# Reshaping a minibinder's interface with an ABM domain-containing protein

The starting design is a 94-residue minibinder that rests its first and third helices against an ABM domain-containing protein from Alphaproteobacteria. All structures here are computer-generated, and their binding effects are predicted rather than measured.

Target sequence: MIIVMGKLRIDAAAIEAALPAARKVVAATQQEEGCLQYDYSRDISDPEVFHITERWTSREALGAHLKTPHVAEWIGVLSGMTMKERHIKLYDTDEGEDL

Starting design: NSPLTEAEKEENEDMAFFANFFRNFADDYIKEYERINRELGGKDPRIKKASELLVSAFQELKESEDKERDRELAREIIALQMLAMKLLEELANQ

Predicted starting complex, target first:
Amino acid sequence: MIIVMGKLRIDAAAIEAALPAARKVVAATQQEEGCLQYDYSRDISDPEVFHITERWTSREALGAHLKTPHVAEWIGVLSGMTMKERHIKLYDTDEGEDL
Amino acid sequence: NSPLTEAEKEENEDMAFFANFFRNFADDYIKEYERINRELGGKDPRIKKASELLVSAFQELKESEDKERDRELAREIIALQMLAMKLLEELANQ
Repeated sequence: MIIVMGKLRIDAAAIEAALPAARKVVAATQQEEGCLQYDYSRDISDPEVFHITERWTSREALGAHLKTPHVAEWIGVLSGMTMKERHIKLYDTDEGEDL
Repeated sequence: NSPLTEAEKEENEDMAFFANFFRNFADDYIKEYERINRELGGKDPRIKKASELLVSAFQELKESEDKERDRELAREIIALQMLAMKLLEELANQ
């Protein structure tokens, strides 16, 4: 199983302008085969911080996701914004334990 | 030489991030654009050209050791992916 954990810092006004595009990529991604979770979240303590949480059944599923038109469109939107911080990591792991 | 403005420094950092992202998935992108070229390139010469340029750009990015060239490739890839997306949407709506 693949987990992607991300943090982006973007001006709060730019986040507001990007929300329709962000909702579109999230909605389209959640319909993909092998997508277990795909969430964009605003940090409740910092209006400029944007968290990314993804779970995929396999690296192949993540690779297929990255090749979609909705990801290409979203990357185009992001490339027009200034990202002050960019932290994204991929973890190959098991499904974890319930707590 | 004039130093980079703050906006130019920020754009360079954004492009470096995208270059690294694209490099990490370059093989997946190459496979997909080769498939697009094979299946749809005969239907529109613009799709054929965009997919060929994308494959070439990803292949070069995998081998690049030059930060400035990395950023140039990332800009090219973003522009070509947006073009390819628009062309594929046009074809699908015909």

Binder helix 1 lays F17, F18, F21, F22, F25 and Y29 along a hydrophobic surface that includes target L62, L66, I75, L78, M83 and I88. Binder helix 3 sets I78, M82 and M85 against the target helix spanning P69 to S79.

## Trial 1: D to K at position 14

When D changes to K at position 14, in helix 1, predicted binding strengthens greatly over the start. Aspartate forms a salt bridge with target R86 and a hydrogen bond to the target's M83 backbone. Lysine trades these for hydrogen bonds to the backbone of target S79 and M81, lying against S79 and M83. Its flexible chain and amine tip probably suit the backbone carbonyls there. The change carries forward.

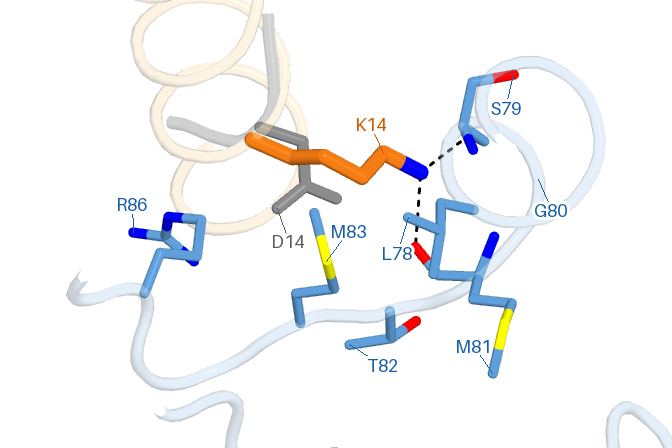
D to K at position 14, with the old side chain gray, the new one orange, and target residues including S79, M81, M83 and R86 blue. In every panel, a dashed line is a polar contact in that particular model; only those that persist from model to model count as bonds in the text.

## Trial 2: Y to L at position 29

Per the model, binding after Y to L at position 29 falls far below the best design so far. Tyrosine, late in helix 1, rests against target L66 and hydrogen bonds to its backbone. Leucine is shorter, lacks a hydroxyl and only grazes target L66 and K67, which likely explains the drop. Tyrosine stays.

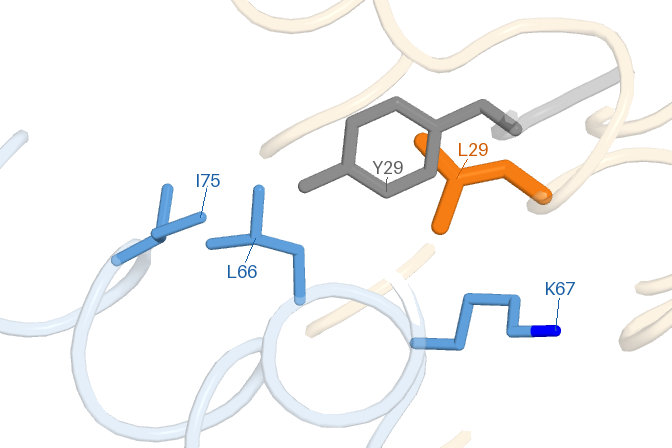
Y to L at position 29, beside target L66 and K67.

## Trial 3: K to T at position 14

The sequence containing K to T at position 14 is predicted to bind more loosely than the best design so far. Threonine still meets target M83, but seems too short to keep lysine's bonds to the target's S79 and M81 backbone. Lysine remains.

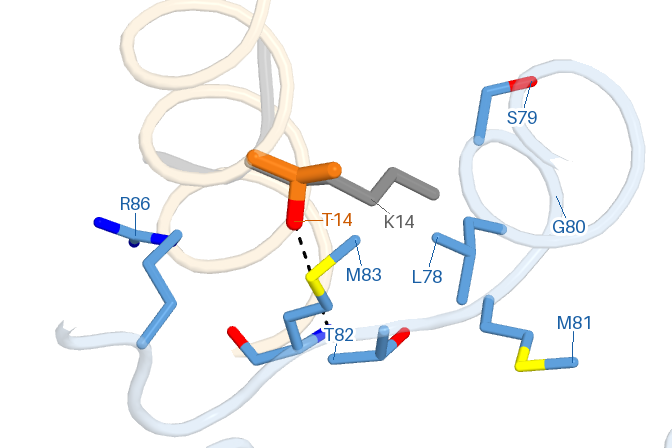
K to T at position 14, near target S79, M81 and M83.

## Trial 4: K to E at position 31 and E to K at position 89

Versus the best design so far, K to E at position 31 with E to K at position 89 is expected to bind better. Neither original residue steadily touches the target. Binder E31, in helix 1, now forms a salt bridge with target K67, while binder K89, in helix 3, finds no lasting partner. The bridge is a plausible reason, but neither change is tested alone. Both carry forward.

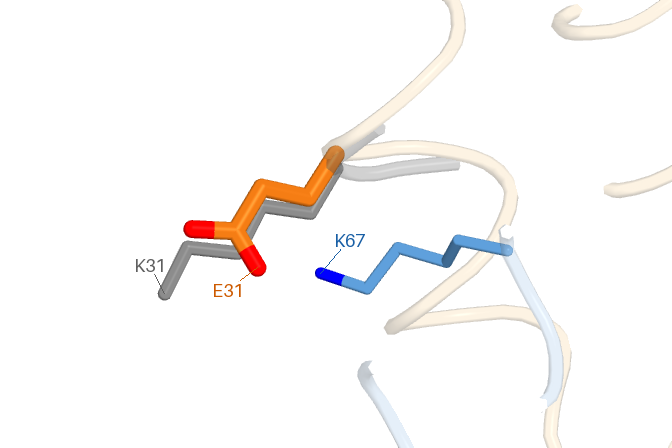
K to E at position 31, beside target K67.

## Trial 5: E to N at position 10

With E to N at position 10, early in helix 1, predicted binding stays put. In this model, glutamate touches target T82 and M83, bonds to the M83 backbone and pairs with R86. Asparagine keeps only the backbone bond, suggesting the other contacts add little. Glutamate stays.

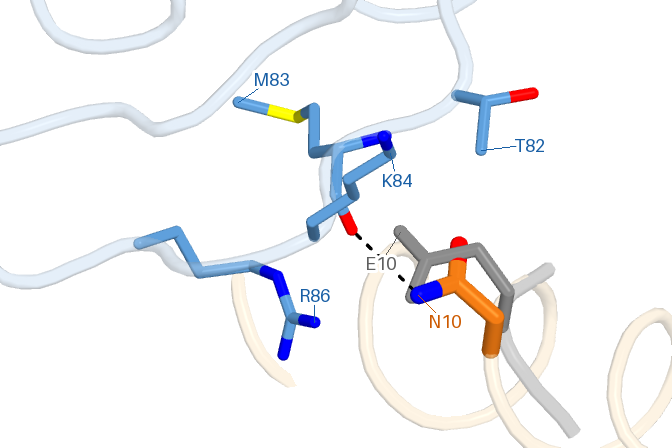
E to N at position 10, near target T82, M83 and R86.

## Trial 6: F to I at position 21

When F changes to I at position 21, midway along helix 1, binding is predicted to strengthen. Phenylalanine lies against target L66 and I75, whereas isoleucine makes no consistent target contact. Nearby, binder N24 gains a backbone hydrogen bond with target R59, and binder F25 and Y29 meet target G63 and K67, respectively. Removing the bulky ring may let the helix settle better. The change is kept.

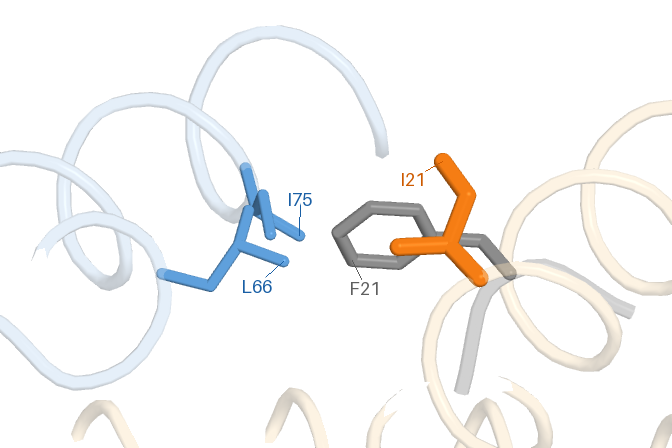
F to I at position 21, with target L66 and I75.

## Trial 7: K to Y at position 14

Per the model, binding after K to Y at position 14 drops sharply from the best design so far. Tyrosine touches target M81, T82, M83 and R86 and bonds to the M81 and M83 backbone, but gives up lysine's hold on target S79. Binder F17 also leaves target M83, and binder D28 loses a salt bridge with target R59. The rigid ring may unsettle the helix. Lysine stays.

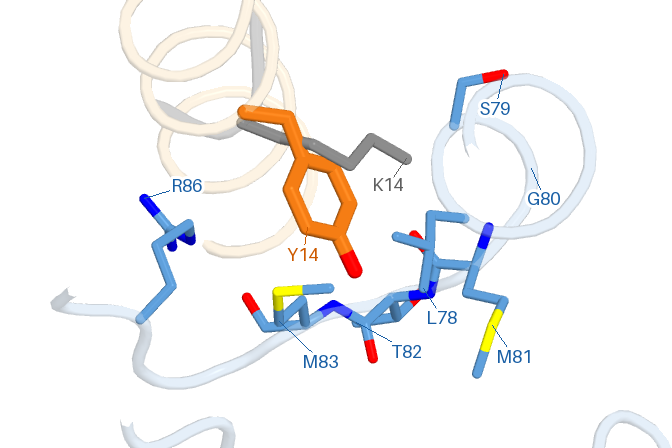
K to Y at position 14, near target S79, M81, M83 and R86.

## Trial 8: E to N at position 10

The sequence containing E to N at position 10, now alongside binder I21, is predicted to bind about as tightly as the best design so far. Glutamate leans on target T82, while asparagine only brushes target M83, K84 and R86. Binder F17 loses touch with target M83 at no evident cost. The change is dropped.

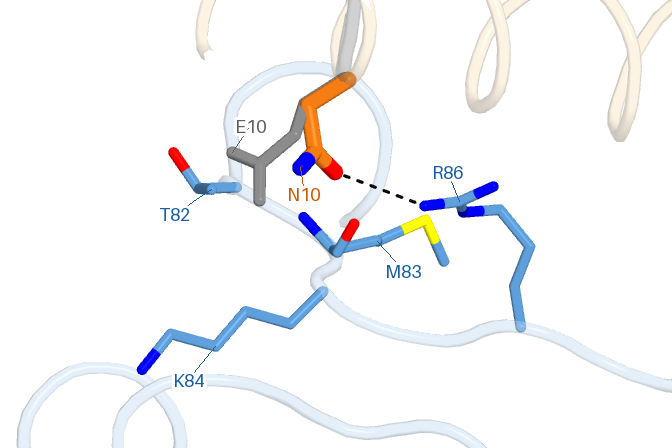
E to N at position 10, with target T82, M83, K84 and R86.

## Trial 9: M to V at position 85

Versus the best design so far, M to V at position 85 is predicted to bind better. Both side chains sit against target P69 and E73, but compact valine may let helix 3 draw closer. Binder Q81 now meets target A72, binder M82 meets target G76, and binder K89 forms a salt bridge with target E73, although binder D28 loses its bridge to target R59. Valine carries forward.

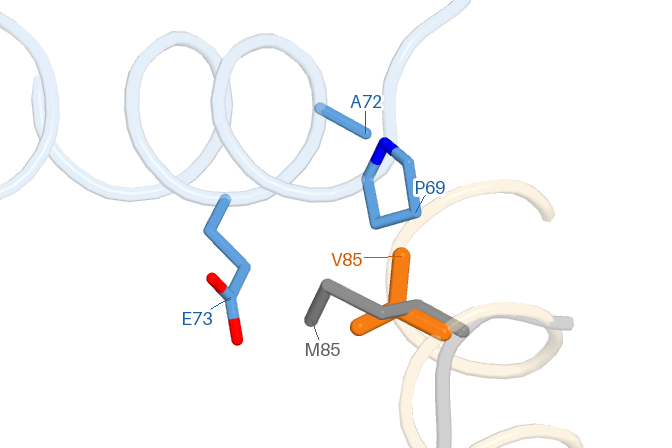
M to V at position 85, beside target P69, A72 and E73.

## Trial 10: E to H at position 13

With E to H at position 13, in helix 1, computed binding holds about level. Glutamate's salt bridge with target R86 gives way to a glancing contact, so that charge pair appears dispensable. Glutamate is retained.

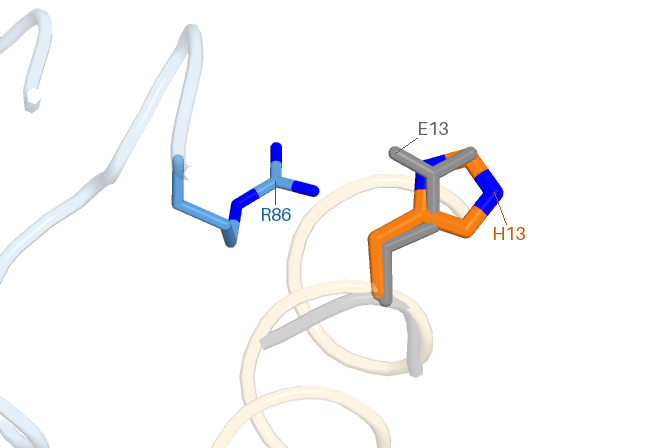
E to H at position 13, beside target R86.

## Trial 11: E to Y at position 10

When E changes to Y at position 10, binding is expected to remain much the same. Glutamate here only skims target T82, M83 and R86, while tyrosine rests on T82 and K84. Extra packing at this edge apparently earns little, and the change is set aside.

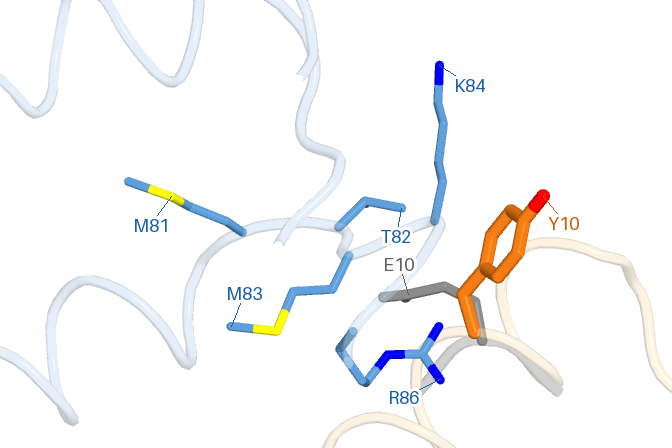
E to Y at position 10, near target T82 and K84.

## Trial 12: Y to M at position 29

Per the model, binding after Y to M at position 29 falls below the best design so far. Methionine keeps contact with target K67 but, like leucine, loses the backbone bond and close packing at target L66, the likely cost. Meanwhile, binder D28 shifts from target G63 to K67, and binder K89 moves clear of the like-charged target K24. Tyrosine remains.

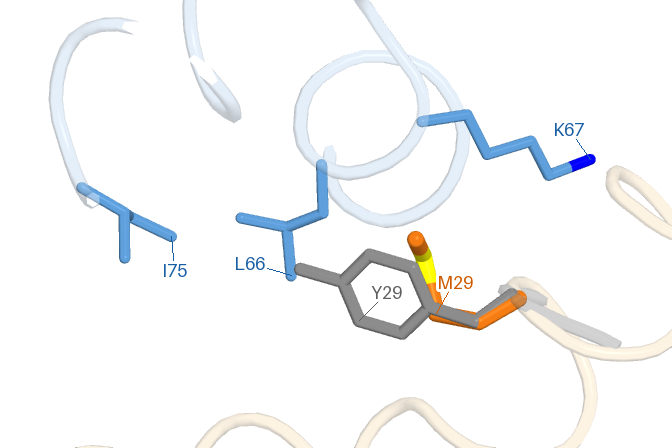
Y to M at position 29, beside target L66 and K67.

## Trial 13: F to Y at position 22

The sequence containing F to Y at position 22, in helix 1, is predicted to bind about as tightly as the best design so far. Phenylalanine sits against target I75, while tyrosine touches it only lightly, and its hydroxyl brings no apparent benefit. Phenylalanine stays.

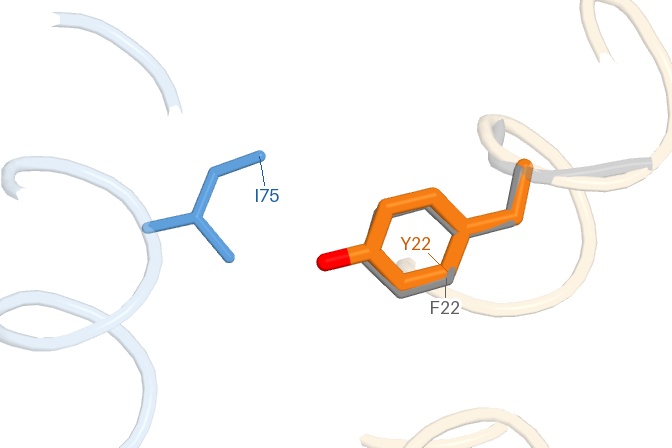
F to Y at position 22, beside target I75.

## Trial 14: E to S at position 10

Versus the best design so far, E to S at position 10 is expected to bind about equally well. Serine replaces glutamate's faint contacts with a hydrogen bond to the target's M83 backbone, perhaps merely displacing water. The change is not kept.

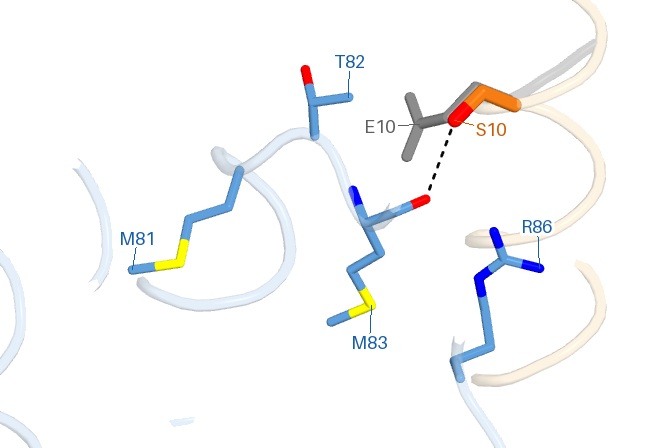
E to S at position 10, near target T82, M83 and R86.

## Trial 15: K to Y at position 14

With K to Y at position 14, now alongside binder V85, predicted binding goes down steeply. Tyrosine this time bonds to the backbone of target L78 and lies against L78, S79 and M83, while binder F18 loses target M83. Neither tyrosine pose reproduces lysine's paired bonds to target S79 and M81, which may explain both drops. Lysine stays.

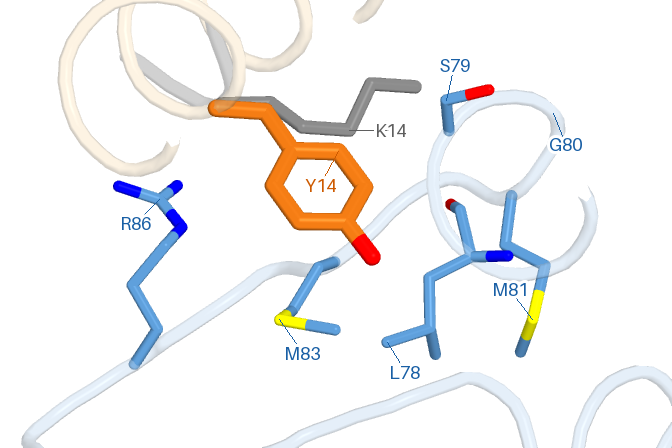
K to Y at position 14, near target L78, S79, M81 and M83.

## Trial 16: K to R at position 14 and E to D at position 32

When K to R at position 14 and E to D at position 32 are applied together, predicted binding weakens. Arginine keeps lysine's contacts and adds packing against target M81. Aspartate, late in helix 1, touches target K67 as glutamate does. The contacts do not explain the loss, and neither change can be blamed alone. Both are dropped.

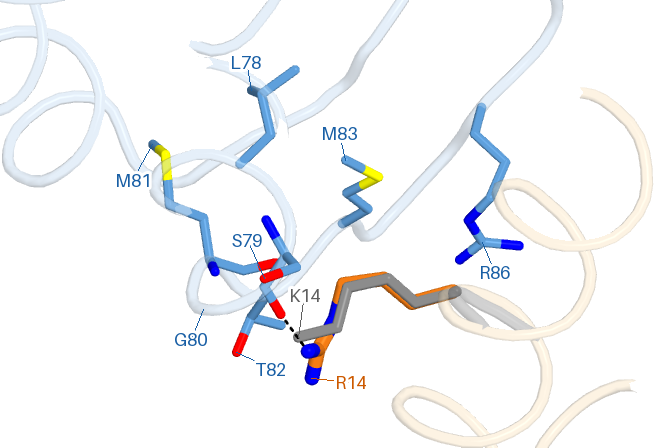
K to R at position 14, near target S79, M81 and M83.

## The final design

The best design overall comes from trial 9: NSPLTEAEKEENEKMAFFANIFRNFADDYIEEYERINRELGGKDPRIKKASELLVSAFQELKESEDKERDRELAREIIALQMLAVKLLKELANQ

It carries K14, I21, E31, V85 and K89, has a confidently modelled interface, and is predicted to bind far better than the start.

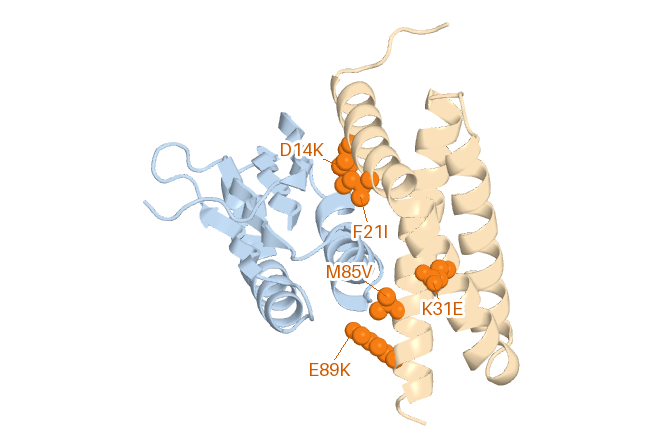
The final complex, with the target pale blue, the binder pale orange, and side chains that differ from the start as orange spheres.

## What this target wants from a binder

The predictions favor a hydrophobic face, here binder F17, F18, F22 and F25, flanked by side chains that hydrogen bond to the target's backbone. Lysine at binder position 14 reaches target S79 and M81, and tyrosine at position 29 reaches target L66.

They also favor smaller, branched side chains at binder positions 21 and 85, which seem to help neighboring residues engage. Binder E31 and K89 are favored as a pair, facing the opposite charges of target K67 and E73. Binder positions 10, 13 and 22 tolerate the replacements tried, without gain.

The predictions argue against aspartate, threonine or tyrosine at binder position 14, against R14 combined with D32, and against leucine or methionine at position 29.